# Shaping an antibody interface against an LprI domain protein

The target was a lysozyme inhibitor LprI N-terminal domain-containing protein from Burkholderiales.

Target sequence: MRQALFLSMLLAVTAASASALDDCRAQKQAEADIALCVETAQLRSTNHLRNLSNTTREAVSEETRSGKRRSRMREYRKLEARHVHERNTLCRKQTDPLERRACIADMNDAHAAELKRFME

Starting antibody Fv, numbered sequentially along each chain: VH: QVQLVQSGAEVKKPGASVKVSCKASGYTFTSSYINWMRQAPGQGLEWMGWIDPGDGSTTYADKFQGRVTFTLDTSISTAYMELSRLRSDDTAVYYCARSRRTIRIFKYWGQGTLVTVSS VL: DVVMTQSPLSLPVTLGQPASISCRSSQSLVNSNGINLLHWYLQKPGQSPQLLIYLVDVRASGVPDRFSGSGSGTDFTLKISRVEAEDVGVYYCMQNYNNLSTFGQGTKLEIK

Folding the sequences together gives this model.
Amino acid sequence: MRQALFLSMLLAVTAASASALDDCRAQKQAEADIALCVETAQLRSTNHLRNLSNTTREAVSEETRSGKRRSRMREYRKLEARHVHERNTLCRKQTDPLERRACIADMNDAHAAELKRFME
Amino acid sequence: QVQLVQSGAEVKKPGASVKVSCKASGYTFTSSYINWMRQAPGQGLEWMGWIDPGDGSTTYADKFQGRVTFTLDTSISTAYMELSRLRSDDTAVYYCARSRRTIRIFKYWGQGTLVTVSS
Amino acid sequence: DVVMTQSPLSLPVTLGQPASISCRSSQSLVNSNGINLLHWYLQKPGQSPQLLIYLVDVRASGVPDRFSGSGSGTDFTLKISRVEAEDVGVYYCMQNYNNLSTFGQGTKLEIK
């Protein structure tokens, strides 16, 4: 009975975790603590993106030739718009609020990597 | 297509000065820093400082303050590093590298310039 | 002034095995925007240094996915999941806090 509960409760540890939800479940035991961990991850990811977006716009503004600067700014805005659209489309499909918040955190973190590469 | 091409190897005596050039192409020269690094034989990398071609401002690492000068000729997209009062322990390969002002990563490096200081 | 300390300084590794390099700074590398200003370079024998990983965990263009970076604040790690012969060289961490840059001492990776 206890062994079946471990196997059936989806406590199976996936081989690699790139997910806020998996990370939080590995670190916390109570559901309330997991929920707070995921909410914290979402808030951190949102704040990180805001700061990184500001840094990215500053980097674009360093270009002194106005035509290149405008073209680069258009590319940046397209990247941001795509992220917002994809995040809203994919994460709204999650019926569980915990999974939805984790989806947002994961999409934001992936976009942060994209913005860093944009400034490379 | 971003390229940084440095001047050729130099041999100098102690007490002399050396001036290494770094010609940039493939980007807006005034939009990015030029950083200077060196590496003595068998040793690690040392950052010497940067120059901003947009306004000519400079920052020098403390170790080189007073001996190194960075200058520019923006008409030919070229940066210069001059090191004075050379000693034998200034023997090194000197590198230039382009970086942003906001995130100073060195993706594009010059090929390096060997400066040998010997009596 | 920020001191960057790498460990180990010499790293012999068997082909196909994982490798890990530590980089520690004497102070936090987090800027006012919450961004850690820590980067990794590889210098292969006879070559100019090349950017490997920047902003802690982003692989530069053309860098294989067996390379990864992690860490925050003062402690950072570069990992190679399976070492290949082309990975031989000297690895440097570098910080960019406060308009200055400081390299670590370097870690020489060799095949046993």

All structures and binding outcomes here were computed, and none was checked by experiment.

## The heavy-chain loops and the edge of CDR-L2

With heavy-chain Arg100→Gly, binding was expected to fall far below that of the starting design, the first template. This CDR-H3 arginine had rested against target Met119 and hydrogen-bonded to its backbone, despite the nearby positive charge of target Arg72. The variant could not be placed reliably on the target. Losing those contacts probably outweighed any relief from repulsion.

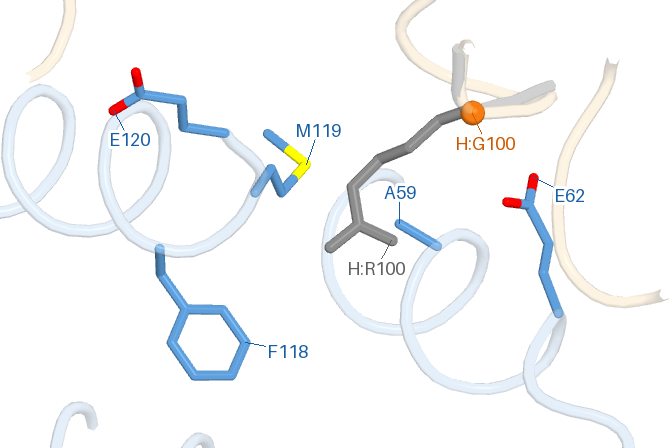
Heavy-chain Arg100→Gly near target Glu62, Phe118 and Met119, with the old side chain gray, the new residue orange and target residues blue. In every panel, a dashed line is a polar contact in that particular model; some don't hold up in repeat predictions, and the text doesn't count them.

Light-chain Ala60→Tyr gave a binder predicted to hold the target far less firmly than the template. The CDR-L2 alanine had only grazed target Glu120, and the swap left no dependable binding geometry. There may have been too little room for a ring.

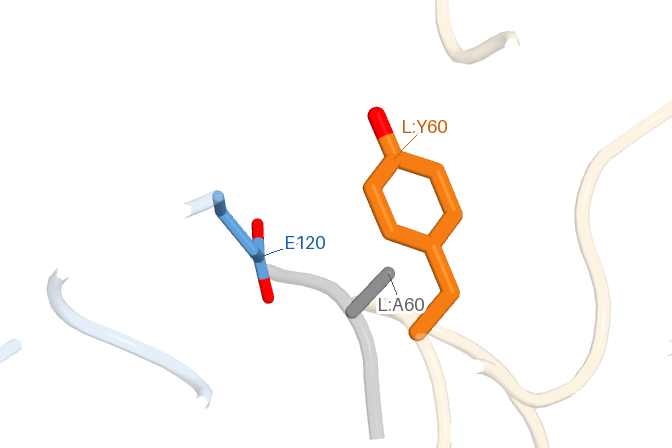
Light-chain Ala60→Tyr beside target Glu120.

When heavy-chain Ser31→Arg was made, modelled binding was much poorer. In CDR-H1, the serine had touched target Glu63 and hydrogen-bonded to target Thr64, including its backbone. The variant's placement was uncertain, but a short hydroxyl seemed to suit this loop better than a long cation, even beside a glutamate.

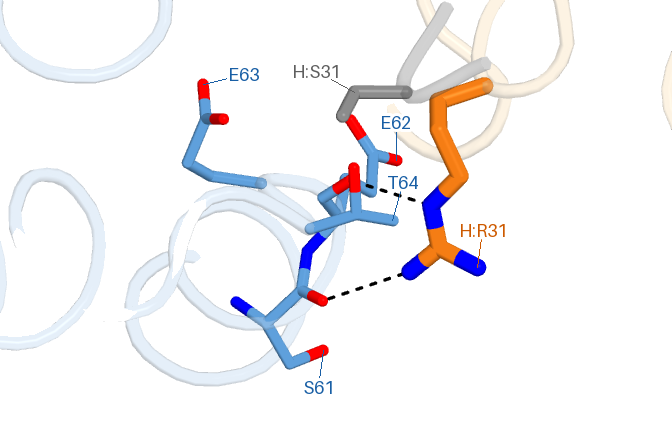
Heavy-chain Ser31→Arg with target Glu62, Glu63 and Thr64.

## Polar contacts on both chains

The next round combined heavy-chain Thr28→Lys + light-chain Asn33→His, and the predicted outcome was a large loss of affinity. The CDR-H1 threonine had hydrogen-bonded to target Glu63 and leaned on target Arg65. The CDR-L1 asparagine had hydrogen-bonded to target Thr55 and, through its own backbone, to target Asn51. No trustworthy complex emerged, and the swaps' effects could not be separated.

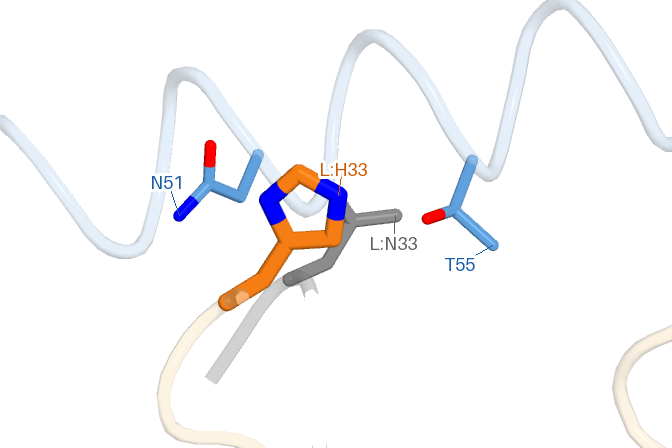
Light-chain Asn33→His, overlaid on the template's pose, with target Asn51 and Thr55.

Light-chain Leu55→Phe + Ser61→Met was examined next, and it sharply diminished computed binding. In CDR-L2, the leucine had lain against target Lys116, while the serine had hydrogen-bonded to target Glu120 through both backbone and side chain. The new contacts could not be established. Added bulk, the missing hydroxyl or both may have been responsible.

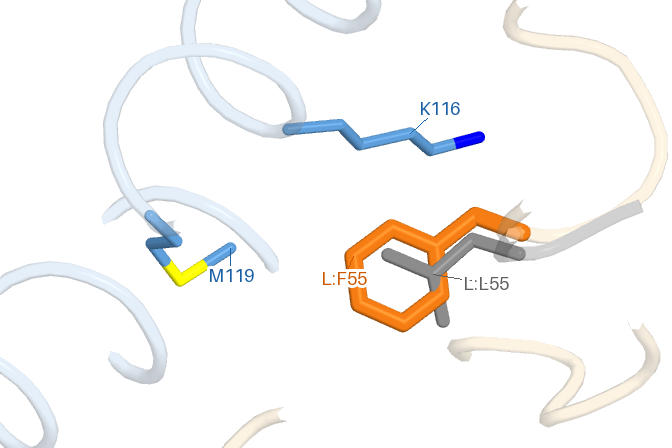
Light-chain Leu55→Phe with target Lys116 and Met119.

Carrying light-chain Asn33→Tyr alone, the binder was severely impaired in predicted binding, and its position on the target was unresolved. A bulky ring plausibly failed to reproduce the asparagine's compact polar fit against target Asn51 and Thr55, which could also have applied to the earlier histidine.

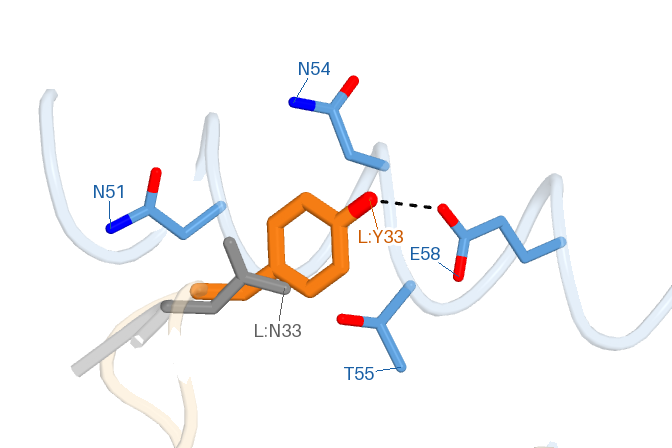
Light-chain Asn33→Tyr with target Asn51, Thr55 and Glu58.

Once heavy-chain Thr28→Trp + light-chain Ser61→Tyr was introduced, binding was expected to drop steeply. Two small hydroxyl residues, hydrogen-bonded to target Glu63 and Glu120 respectively, had given way to large aromatics. Either might have crowded its site, but no reliable structure was available to tell.

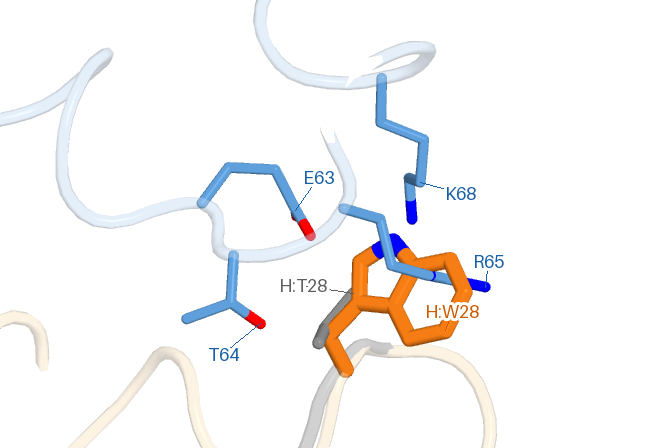
Heavy-chain Thr28→Trp, overlaid on the template's pose, with target Glu63, Thr64 and Arg65.

With heavy-chain Arg100→Glu + light-chain Asp57→Trp, the modelled binder held the target much less firmly. The pair removed both the arginine that had engaged target Met119 and the CDR-L2 aspartate that had formed a salt bridge with target Lys116. The bound geometry was uncertain, and any attraction between the new glutamate and target Arg72 apparently could not compensate. The starting design remained the template.

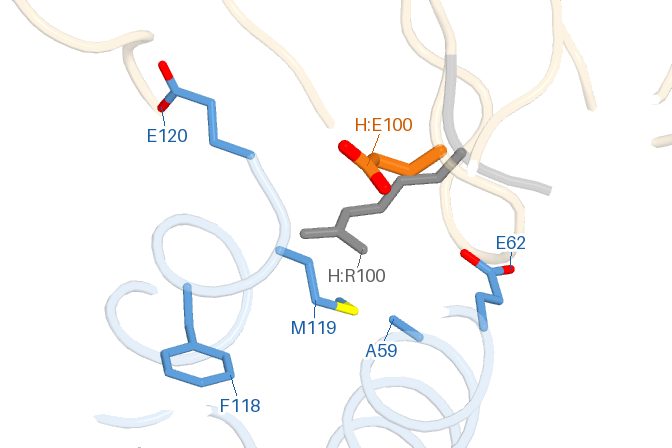
Heavy-chain Arg100→Glu, overlaid on the template's pose, with target Glu62, Met119 and Glu120.

## The light-chain framework and the heavy-chain loops

When light-chain Tyr54→Phe was made, predicted binding was better, and the variant became the template. This framework tyrosine had hydrogen-bonded to target Glu120 and to the backbone of target Lys116 and Arg117. Phenylalanine gave up those bonds, stayed against Lys116 and Glu120, and also packed against Arg117. The ring's fit along these long side chains seemed to matter more than the hydroxyl, which can be costly to bury.

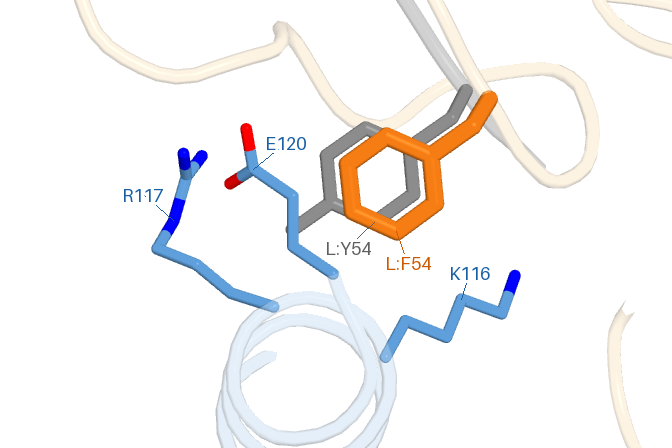
Light-chain Tyr54→Phe with target Lys116, Arg117 and Glu120.

For heavy-chain Thr28→Lys on its own, the predicted outcome was a loss of affinity against the new template. Lysine lay against target Thr64 instead of engaging target Glu63 and Arg65, and heavy-chain Thr30 and Ser31 lost hydrogen bonds to the same loop. Heavy-chain Arg100 gained a salt bridge with target Glu62 and bonds to the backbone of target Ala59 and Phe118, but these apparently did not offset the disturbance in CDR-H1.

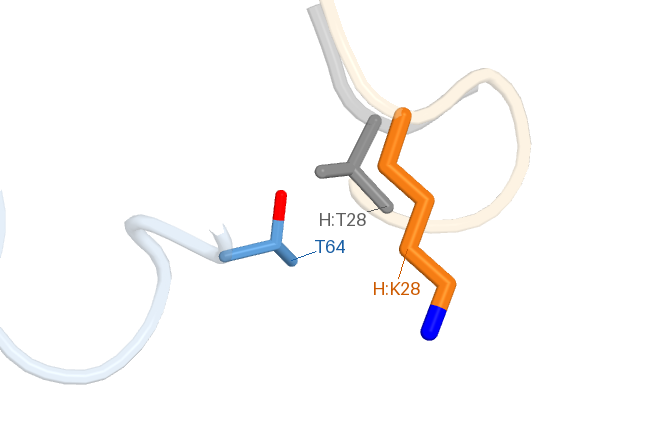
Heavy-chain Thr28→Lys beside target Thr64, with the template overlaid on the variant's pose.

The following round examined heavy-chain Thr102→Ile + light-chain Phe54→Tyr, which greatly diminished computed binding. In CDR-H3, isoleucine touched target Ala59 and Glu62 and kept its backbone hydrogen bond to Glu62, but lacked threonine's side-chain bond. The restored tyrosine traded packing against target Arg117 for bonds to target Glu120 and the Lys116 backbone. Heavy-chain Thr28 and Thr30 also lost their hydrogen bonds. The reversion probably contributed, given the earlier comparison, while isoleucine's share remained unknown.

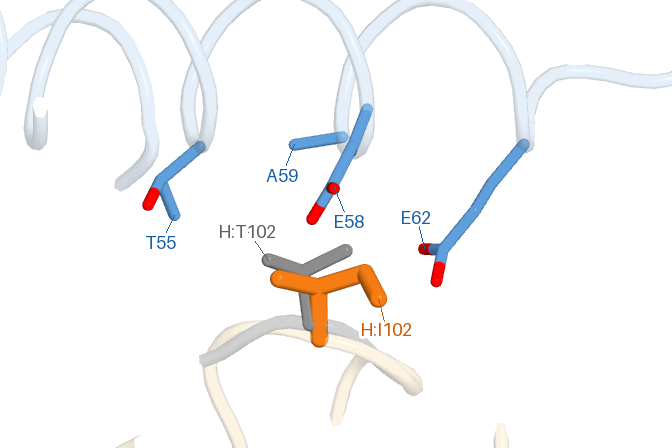
Heavy-chain Thr102→Ile with target Thr55, Glu58, Ala59 and Glu62.

## The light-chain loops and the helix facing CDR-H3

Carrying light-chain Val58→Gly + Tyr97→Val, the binder was improved in predicted binding, and both swaps entered the template. The CDR-L2 valine had rested on target Lys116 and Arg117, whereas glycine only brushed Lys116. Position 97, in CDR-L3, made no lasting target contact before or after. Light-chain Asn33 gained a hydrogen bond to target Glu58 and light-chain Ile35 reached target Asn51, while CDR-H1 lost bonds to target Glu63 and Thr64. The antibody may have settled differently, but these mixed changes did not clearly explain the gain.

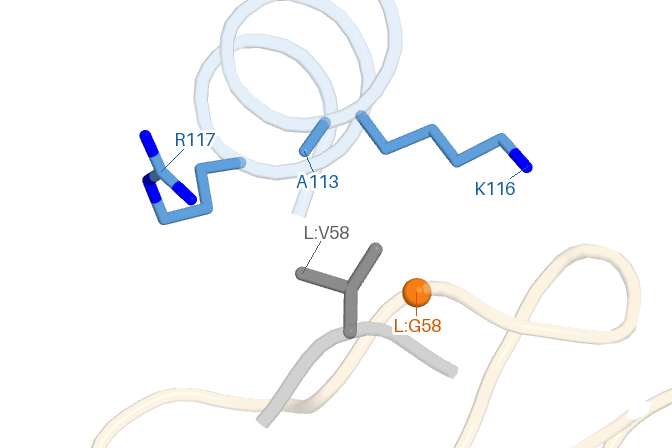
Light-chain Val58→Gly with target Ala113, Lys116 and Arg117.

Once heavy-chain Ser32→Tyr + Thr102→Val was added, binding was expected to increase, and this pair was also carried forward. Valine lost the hydroxyl's bond to target Glu62 but kept the backbone one, and extended packing from target Ala59 to Thr55, Glu58 and Glu62. Neither residue at position 32 steadily touched the target, although nearby heavy-chain Thr28 and Ser31 regained bonds to target Glu63. A snugger fit on the helix, a better-supported CDR-H1 or both could have helped.

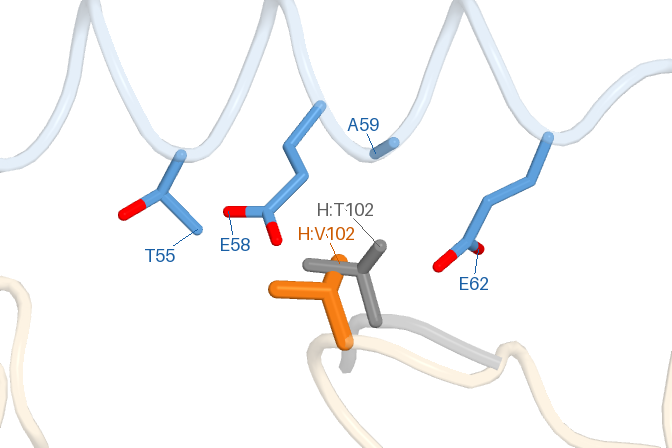
Heavy-chain Thr102→Val with target Thr55, Glu58, Ala59 and Glu62.

With heavy-chain Val102→Thr + light-chain Ser61→Thr, the binder was predicted to hold the target about as firmly, so the template stayed. Heavy-chain Thr102 exchanged valine's packing for a side-chain bond to target Glu62, and light-chain Thr61 preserved serine's bonds to target Glu120. Both sites appeared to tolerate conservative swaps, which cautioned against crediting valine alone for the preceding gain.

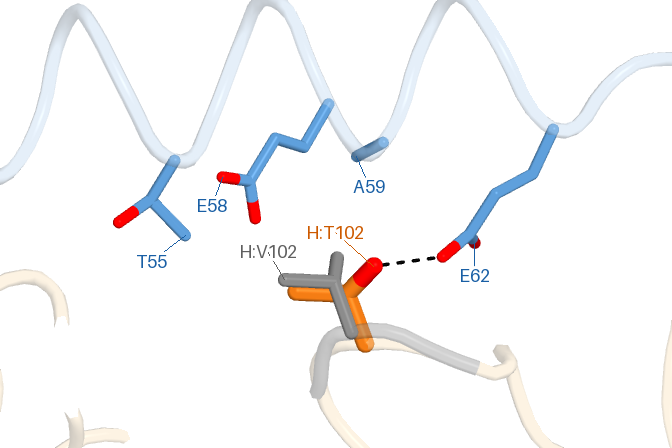
Heavy-chain Val102→Thr with target Thr55, Glu58, Ala59 and Glu62.

When light-chain Leu29→Val was made, modelled binding was comparable, and the swap was not kept. Neither side chain at this CDR-L1 position made persistent contact with the target, consistent with the neutral result.

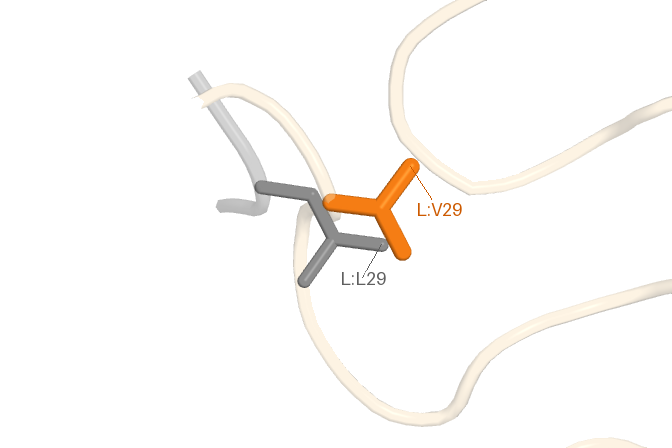
Light-chain Leu29→Val, with no target residue close enough to draw.

## The assembled interface

The best design carried heavy-chain Ser32→Tyr + Thr102→Val and light-chain Tyr54→Phe + Val58→Gly + Tyr97→Val. Its predicted binding was far better than that of the starting design, and its interface was modelled with confidence.

Final sequence: VH: QVQLVQSGAEVKKPGASVKVSCKASGYTFTSYYINWMRQAPGQGLEWMGWIDPGDGSTTYADKFQGRVTFTLDTSISTAYMELSRLRSDDTAVYYCARSRRVIRIFKYWGQGTLVTVSS VL: DVVMTQSPLSLPVTLGQPASISCRSSQSLVNSNGINLLHWYLQKPGQSPQLLIFLVDGRASGVPDRFSGSGSGTDFTLKISRVEAEDVGVYYCMQNVNNLSTFGQGTKLEIK

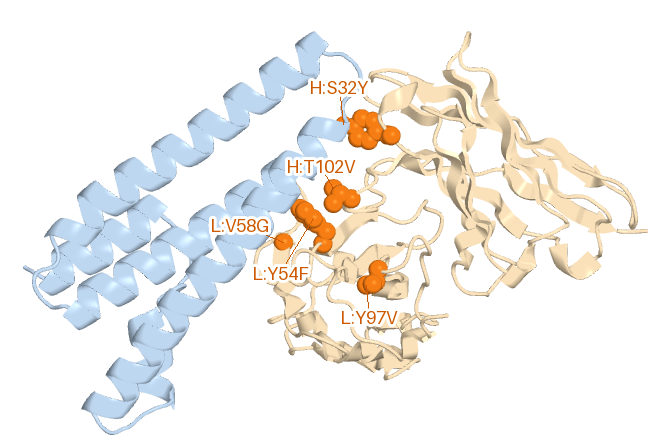
The final complex, with the target pale blue, the antibody pale orange and side chains that differ from the start as orange spheres.

On the heavy chain, the predictions favored small hydroxyl residues at 28, 30 and 31 against the target's Glu63–Arg65 loop, arginine at 100 against target Met119, and a compact valine or threonine at 102 with its backbone bonded to target Glu62. Heavy-chain Lys107, never varied, supplied a salt bridge to target Glu120.

On the light chain, they favored asparagine at 33 near target Asn51 and Glu58, phenylalanine over tyrosine at 54, and serine or threonine at 61 for target Glu120, with Leu55 and Asp57 retained against target Lys116. They argued against removing heavy-chain Arg100, and against placing long or aromatic side chains at heavy-chain 28 and 31 or light-chain 33 and 60. Bulk at light-chain 55, 57 and 61 also fared poorly, though it was tried only in paired swaps.